# Nanobody variants against uroporphyrin-III C-methyltransferase

The target is a bacterial uroporphyrin-III C-methyltransferase.

Target sequence: MGTLSLKRAYVPPDPNDGIRLLIDRLWPRGVSRSEAAIDCWMKEIAPSVPLRKWFGHDPARFAEFSERYREELDENPEAVAQLCDMVRQHDVTLVYAARDPHINHARVLAEYLAEHECSPNATT

Starting nanobody, numbered sequentially along the chain: EVQLVESGGGLVQPGRSLTLSCAASGFTFSRSQMGWYRQAPGKQRELVAAILSRYTLYADSVKGRFTISRDNAKNSIYLQMNSLRPEDTALYYCAALDWDSAQEYWGQGTQVTVSS

This is the structural model for those sequences.
Amino acid sequence: MGTLSLKRAYVPPDPNDGIRLLIDRLWPRGVSRSEAAIDCWMKEIAPSVPLRKWFGHDPARFAEFSERYREELDENPEAVAQLCDMVRQHDVTLVYAARDPHINHARVLAEYLAEHECSPNATT
Amino acid sequence: EVQLVESGGGLVQPGRSLTLSCAASGFTFSRSQMGWYRQAPGKQRELVAAILSRYTLYADSVKGRFTISRDNAKNSIYLQMNSLRPEDTALYYCAALDWDSAQEYWGQGTQVTVSS
């Protein structure tokens, strides 16, 4: 059982990050593949392109974005199961490009995993 | 043209072993993320094993029995499957994500059937 952490792609890697999992659909601009120390790129866990464009990082839309992204995750059990397996076996850091550390899909995903007993969880 | 070609499947008795191979061509193998997936009839496709940069990942149901490996010189990944069970019966796929192109590729699959 590992820990689950969040980190912007632009913050330097740390040896304690564990598996560095990129959860964006696109590779972050200006981030070197060799220096990013990304272990796995999981494009399929990211919000759909239409949802991301609609959200536009608008704080007023975050509550609805969160609901709609959770619905997309509910419909993507293969990717969610793969991520769950990863968190059960290793420490994982979700890496994302979004500027706001409080309103972004990585936070929604981390909450989703905790609610579905996939991440650093009580075994209930 | 990108190709992933699986081989090594077959019919085996419970408790026996098989080795699956996946030969890759048409992309930079060393800068790709690769794994084995399987799908049984009527079930969702699931990850069996993956080679991440510094880590390997296994489904709980195969941990301790299956081993994934990679040979960059042969542009291949392998899945050593020991102590096979009827529940391992599935079509096994090799999959790759090429980080340079951001493209995912899938093989046609190789059937593994475990029955007495």

All structures and binding effects here are computed predictions, with no experimental measurement behind them.

## L52V, L57N and Y58W

In the binder's CDR2, Leu52 rests against target Ile19 and Cys40, Leu57 lies along target helix residues Asp85, Met86 and Gln89, and the Tyr58 backbone hydrogen-bonds to that Gln89. Is the L52V/L57N/Y58W variant predicted to bind more strongly than the start?

No, it appears to bind far more weakly, and the start remains the working design. No reliable binding pose emerges. A shorter valine and a polar asparagine may weaken the hydrophobic packing, though the three changes cannot be separated.

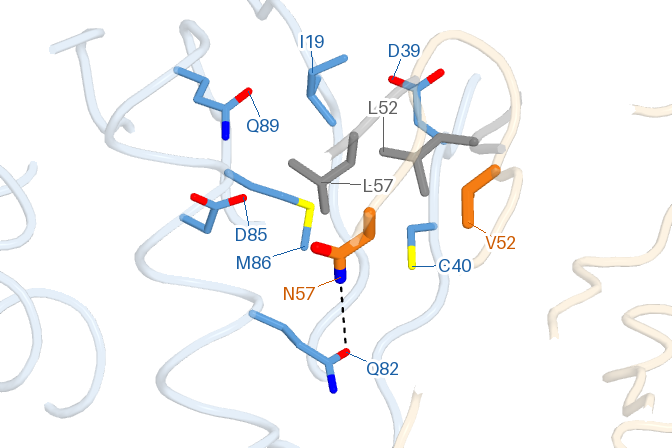
L57N and L52V near target Ile19, Cys40 and Met86, with old side chains gray, new ones orange and target residues blue. These views use one predicted model apiece and draw its polar contacts as dashes; the text counts only contacts that most of the models share.

## R31N and E104H

Binder Arg31, in CDR1, has no steady partner, while Glu104, in CDR3, sits near the like-charged target Glu44. Is the R31N/E104H variant expected to outperform the working design?

Yes, it is predicted to bind better, and both changes carry forward. Asn31 grazes target Arg33, and His104 lightly brushes target Lys43 and Glu44. With so little new contact, the likely benefit is relief of charge repulsion, at position 104 and perhaps also at 31.

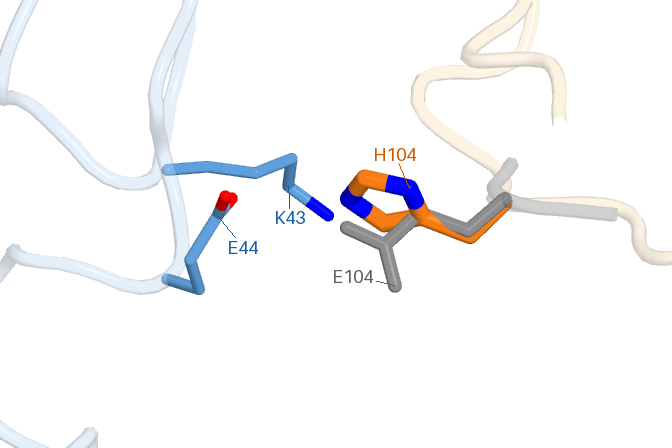
E104H beside target Lys43 and Glu44.

## Q33Y, L97W and W99Y

Binder Gln33, in CDR1, touches target Cys40 and Trp41 and hydrogen-bonds to the latter's backbone. In CDR3, Leu97 meets target Trp41 and Lys43, while Trp99 spreads over target Trp27 and Ile38 through Trp41. True or false: Q33Y, L97W and W99Y together alter predicted binding very little.

False; modelled binding improves, and this becomes the working design. The pose shifts, placing Tyr33 against target Gln82 and Met86. Trp97 hydrogen-bonds to target Glu78, and Tyr99 lies on target Cys40 and Met42 while bonding to Gln82. Binder Asn31 gains a bond to the target's Trp41 backbone, although binder Ser53 loses its backbone pairing with target Asp39. Aromatic rings bearing polar groups probably suit the helix around target Gln82, which offers both packing surface and hydrogen-bond partners.

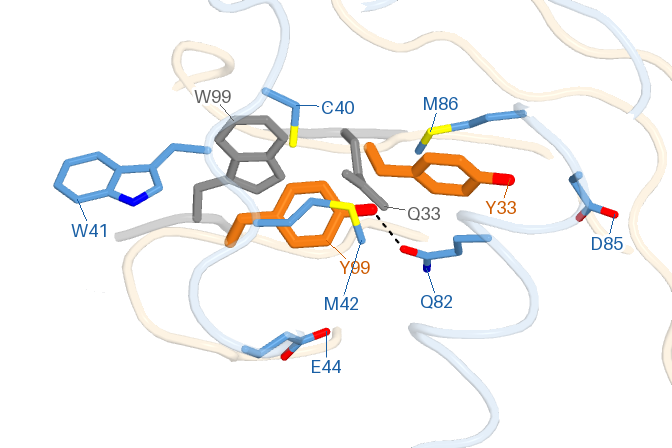
W99Y and Q33Y near target Cys40, Gln82 and Met86, with the old binder laid onto the new pose.

## W97F, Y99W and H104E

In the working design, Trp97 hydrogen-bonds to target Glu78, Tyr99 to target Gln82, and His104 to target Glu44 and Glu78. Is the W97F/Y99W/H104E variant predicted to bind more strongly?

No, it appears to bind much more weakly. Phe97 still touches target Gln82 and Trp99 target Cys40, but all those hydrogen bonds vanish. Glu104 finds no stable partner, and binder Asn31 leaves target Trp41. Lost polar contacts and an acid returned to an acidic patch plausibly share the blame.

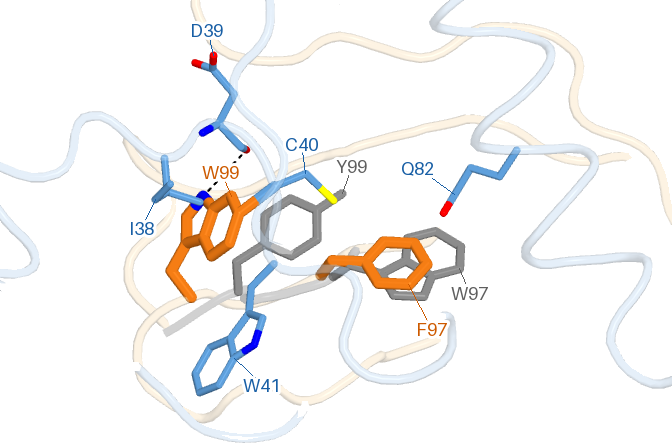
Y99W and W97F near target Cys40, Trp41 and Gln82, with the old binder laid onto the new pose.

## S53I, Y58D and D100N

Binder Ser53 hydrogen-bonds to target Asp39, the Tyr58 backbone bonds to target Gln89, and Asp100 in CDR3 forms a salt bridge with target Lys43. Does the S53I/Y58D/D100N variant outperform the working design in predicted binding?

No, it underperforms badly and cannot be placed on the target with confidence. Isoleucine lacks serine's hydroxyl and asparagine lacks the charge for a salt bridge, so either loss may contribute. The backbone contact at position 58 says little about which side chain belongs there.

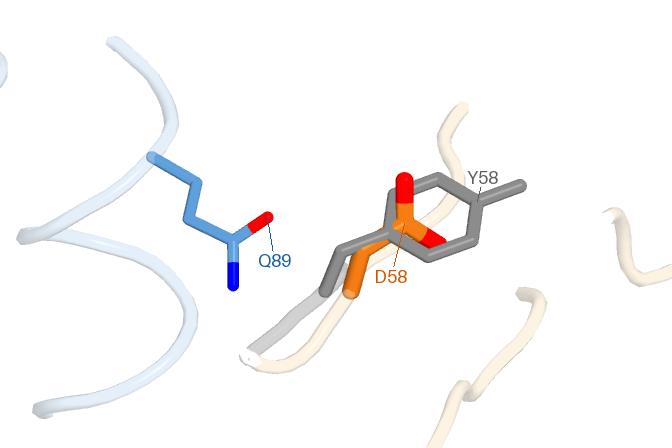
Y58D beside target Gln89.

## Y33L, Y99T and H104T

Binder Tyr33 leans on target Gln82 and Met86, Tyr99 covers target Cys40 and Met42, and His104 bonds to target Glu44 and Glu78. True or false: Y33L, Y99T and H104T leave computed binding about the same.

False; predicted binding deteriorates sharply, with no dependable pose. Each ring gives way to a smaller side chain, which probably cannot reach the same partners.

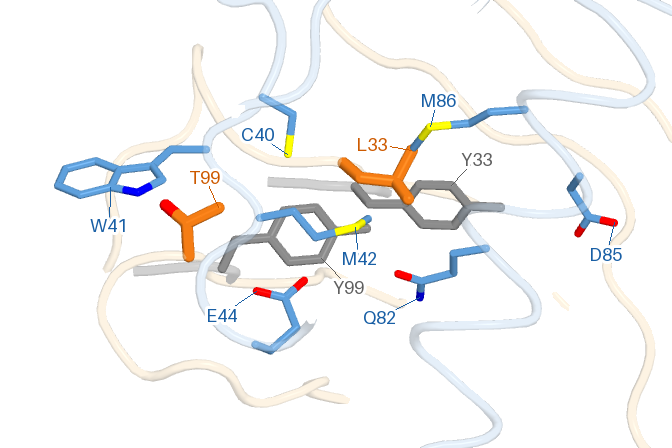
Y99T and Y33L near target Cys40, Met42, Gln82 and Met86.

## N31V, Y55D and W97S

Binder Asn31 bonds to the backbone of target Trp41, and Trp97 to target Glu78. Tyr55, in CDR2, nestles among target Gly18, Ile19, Asp39 and His90, hydrogen-bonding to the Gly18 backbone. Is the N31V/Y55D/W97S variant predicted to bind more tightly?

No, it appears far weaker, and its placement is uncertain. Aspartate at 55 would bring negative charge close to target Asp39, while valine has no polar side-chain group and serine offers little packing surface. Any of these could matter.

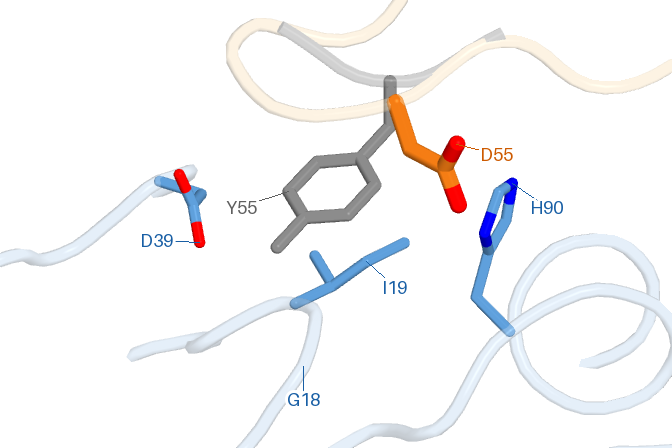
Y55D among target Gly18, Ile19, Asp39 and His90, with the variant laid onto the earlier pose.

## Y33N and Y99W

Binder Tyr33 contacts target Gln82 and Met86, while Tyr99 spans target Cys40, Met42 and Gln82. Is the Y33N/Y99W variant expected to outperform the working design?

No, its predicted binding falls far short. Asn33 bonds to the backbone of target Asp39, and Trp99 settles on target Arg33 and Ile38 through Trp41, much as it does in the start. Binder Asn31 loses target Trp41. Both changed positions let go of the target helix, suggesting that extra loop contact is a poor substitute.

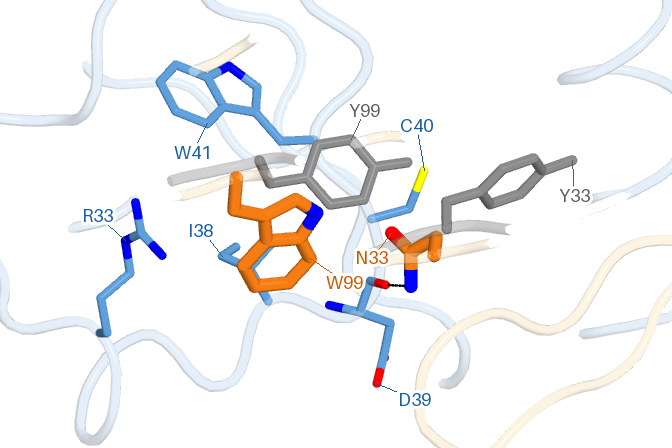
Y99W and Y33N near target Arg33, Asp39 and Trp41, with the old binder laid onto the new pose.

## L52I, Y55G and Y58S

Binder Leu52 sits against target Cys40 and Met86, Tyr55 lies between target Ile19 and His90, and the Tyr58 backbone bonds to target Gln89. True or false: L52I, Y55G and Y58S make little difference to modelled binding.

False; it deteriorates greatly, and no convincing complex forms. Glycine removes the whole side chain at 55 and may loosen CDR2, although the other changes could add to the damage.

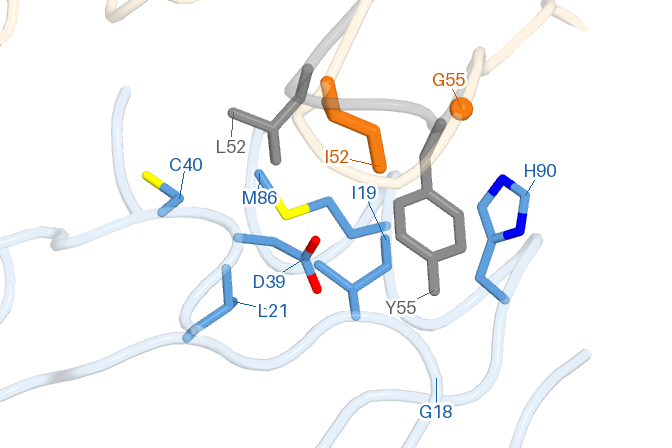
L52I and Y55G near target Ile19, Cys40, Met86 and His90, with the variant laid onto the earlier pose.

## W97F and Y99W

Binder Trp97 and Tyr99 hydrogen-bond to target Glu78 and Gln82, respectively. With binder His104 retained this time, is the W97F/Y99W variant predicted to bind more strongly?

No, it appears to bind far more weakly, so this pair is harmful even without H104E. Packing remains plentiful: Phe97 meets target Ala79 and Gln82, and Trp99 meets target Cys40, Met42, Ile45 and Ala79. Binder Tyr33 even gains a bond to target Asp85. Neither new ring makes a hydrogen bond to the target, however, which suggests that packing alone is not enough here.

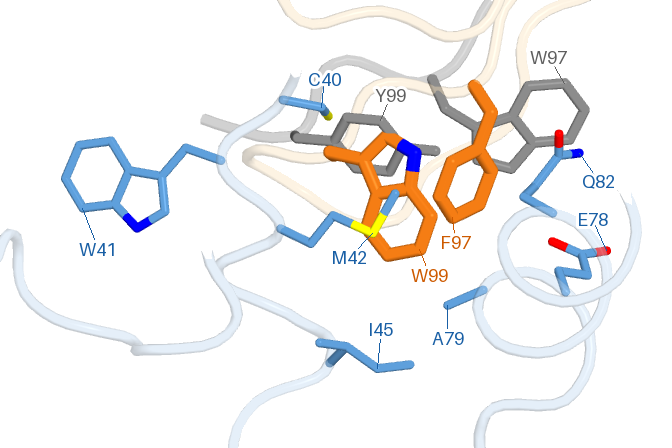
Y99W and W97F among target Cys40, Met42, Glu78, Ala79 and Gln82.

## L52R, Y55P and W97F

Binder Leu52 touches target Cys40 and Met86, Tyr55 bonds to target Gly18, and Trp97 bonds to target Glu78. Does the L52R/Y55P/W97F variant beat the working design in computed binding?

No, it does much worse and yields no trustworthy pose. Arginine would push a charge onto a nonpolar patch, proline may distort CDR2, and phenylalanine cannot donate tryptophan's hydrogen bond.

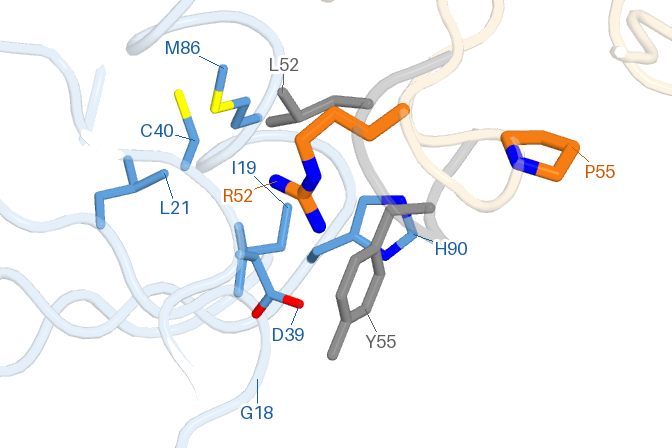
L52R and Y55P near target Gly18, Cys40 and Met86, with the variant laid onto the earlier pose.

## Y33R, Y55R and H104P

Binder Tyr33 rests on target Gln82 and Met86, Tyr55 fits beside target Ile19 and Asp39, and His104 links target Glu44 and Glu78. True or false: Y33R, Y55R and H104P hardly affect predicted binding.

False; it drops steeply, leaving the pose unresolved. Despite nearby target acids, flexible arginines may be poor replacements for flat rings, and proline cannot supply histidine's hydrogen bonds.

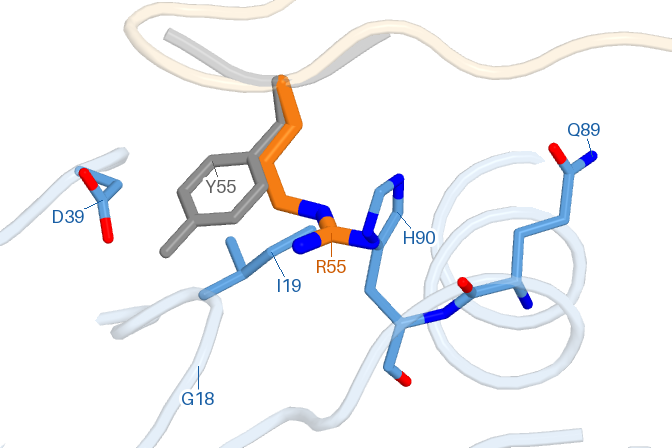
Y55R near target Ile19, Asp39 and His90, with the variant laid onto the earlier pose.

## N31R, Y55H and Y99R

Binder Asn31 and Tyr55 bond to the target backbone at Trp41 and Gly18, respectively, and Tyr99 lies over target Cys40 and Met42. Is the N31R/Y55H/Y99R variant predicted to bind more strongly?

No, it appears far weaker, with no clear docking position. The arginines may be repelled by target Arg33 and Lys43, and the shorter histidine may not reach target Gly18.

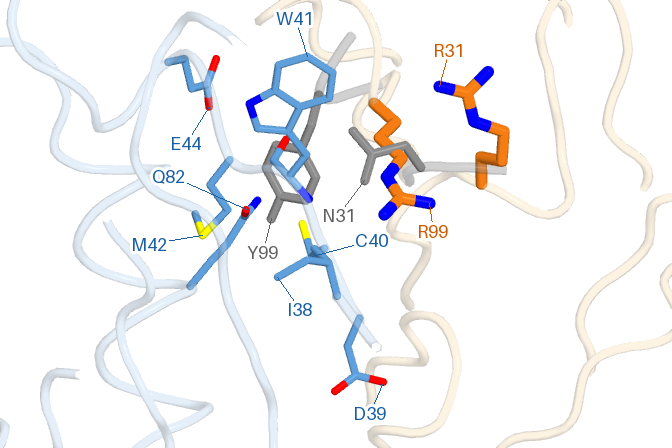
Y99R and N31R near target Cys40, Trp41 and Met42, with the variant laid onto the earlier pose.

## N31W, W97H and D100Y

Binder Asn31 bonds to the backbone of target Trp41, Trp97 bonds to target Glu78, and Asp100 pairs with target Lys43. Is the N31W/W97H/D100Y variant expected to outperform the working design?

Yes, it is predicted to bind better despite losing those bonds, and it becomes the working design. Trp31 lies against target Trp41, and Tyr100 against target Trp41 and Lys43. His97 hydrogen-bonds to target Glu44 and Gln82. The unchanged Tyr99 gains a backbone pairing with target Glu44 and contact with target Ala79 and Met86. The smaller histidine may let CDR3 settle closer while the other new rings cover target Trp41, but no single change can take the credit.

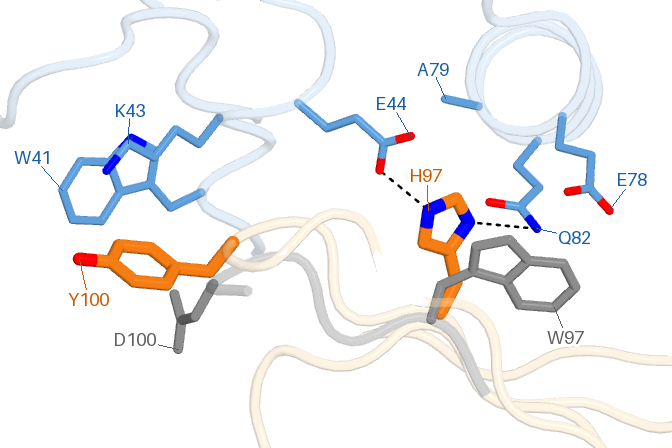
W97H and D100Y among target Trp41, Lys43, Glu44 and Gln82.

## W31Y, Y33T and L57Y

Binder Trp31 touches target Trp41, Tyr33 meets target Gln82 and Met86, and Leu57 fits against target Asp85, Met86 and Gln89. True or false: W31Y, Y33T and L57Y alter modelled binding very little.

False; it deteriorates severely, and no pose is well supported. Threonine may leave a gap against the target helix, while tyrosine at 57 may crowd it.

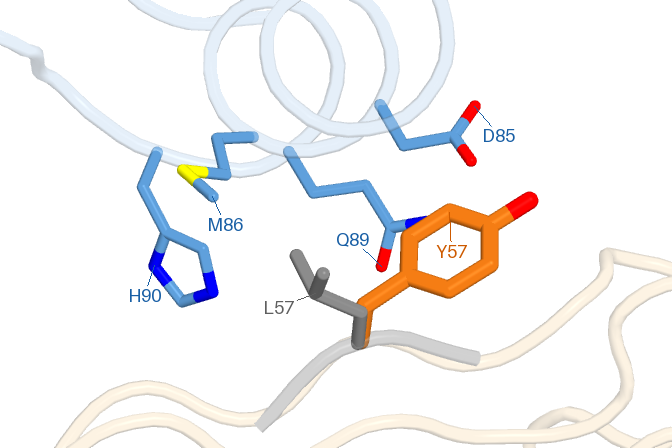
L57Y beside target Asp85, Met86 and Gln89, with the variant laid onto the earlier pose.

## S53F, Y55F and Y99I

Binder Ser53 hydrogen-bonds to target Asp39, Tyr55 to target Gly18, and the well-surrounded Tyr99 to target Gln82. Is the S53F/Y55F/Y99I variant predicted to bind more strongly?

No, it appears to bind far more weakly and has no reliable pose, so the working design stands. Each change removes a hydroxyl, which probably costs those bonds, and phenylalanine may also be too bulky at 53.

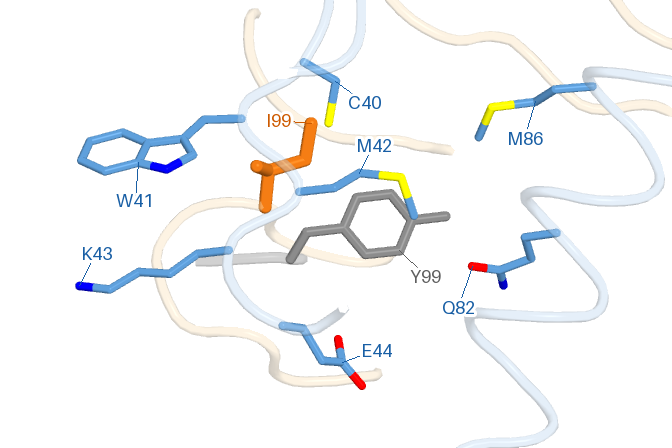
Y99I near target Cys40, Met42, Gln82 and Met86, with the variant laid onto the earlier pose.

## What this target wants from a binder

The best design overall comes from the N31W/W97H/D100Y trial and is predicted to bind far better than the start, with a confidently modelled interface. Relative to the start, it carries R31W, Q33Y, L97H, W99Y, D100Y and E104H.

Final sequence: EVQLVESGGGLVQPGRSLTLSCAASGFTFSWSYMGWYRQAPGKQRELVAAILSRYTLYADSVKGRFTISRDNAKNSIYLQMNSLRPEDTALYYCAAHDYYSAQHYWGQGTQVTVSS

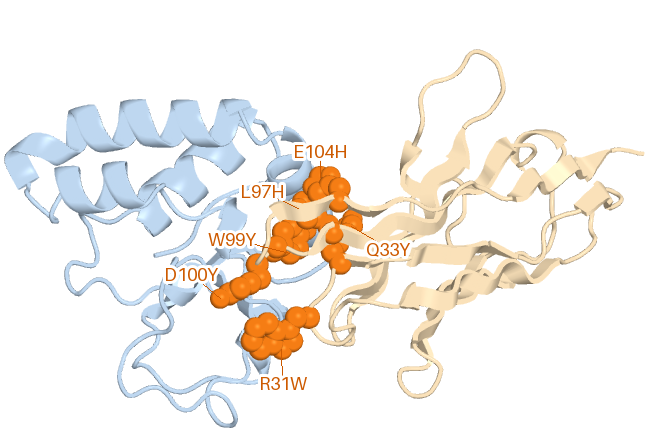
The final complex, with the target pale blue, the binder pale orange and side chains that differ from the start as orange spheres.

The predictions favor rings that can also hydrogen-bond at the center of the interface. Binder Tyr99 bridges the target's Cys40 loop and Gln82 helix, His97 engages target Glu44 and Gln82, and His104 bonds to target Glu78. Around them, aromatic packing is favored, with Tyr33 on the helix and Trp31 and Tyr100 on target Trp41. In CDR2, the best design keeps leucines at 52 and 57 against target Met86, a small polar Ser53 beside target Asp39, and Tyr55 reaching the target's Gly18 backbone.

The predictions disfavor variants that put acids at binder positions 55 or 104, place arginine at packing sites, introduce proline or glycine at contact positions, or replace the tyrosines at 33, 55 and 99, even with the larger tryptophan at 99. Because every trial combines changes, these preferences are better supported as a set than position by position.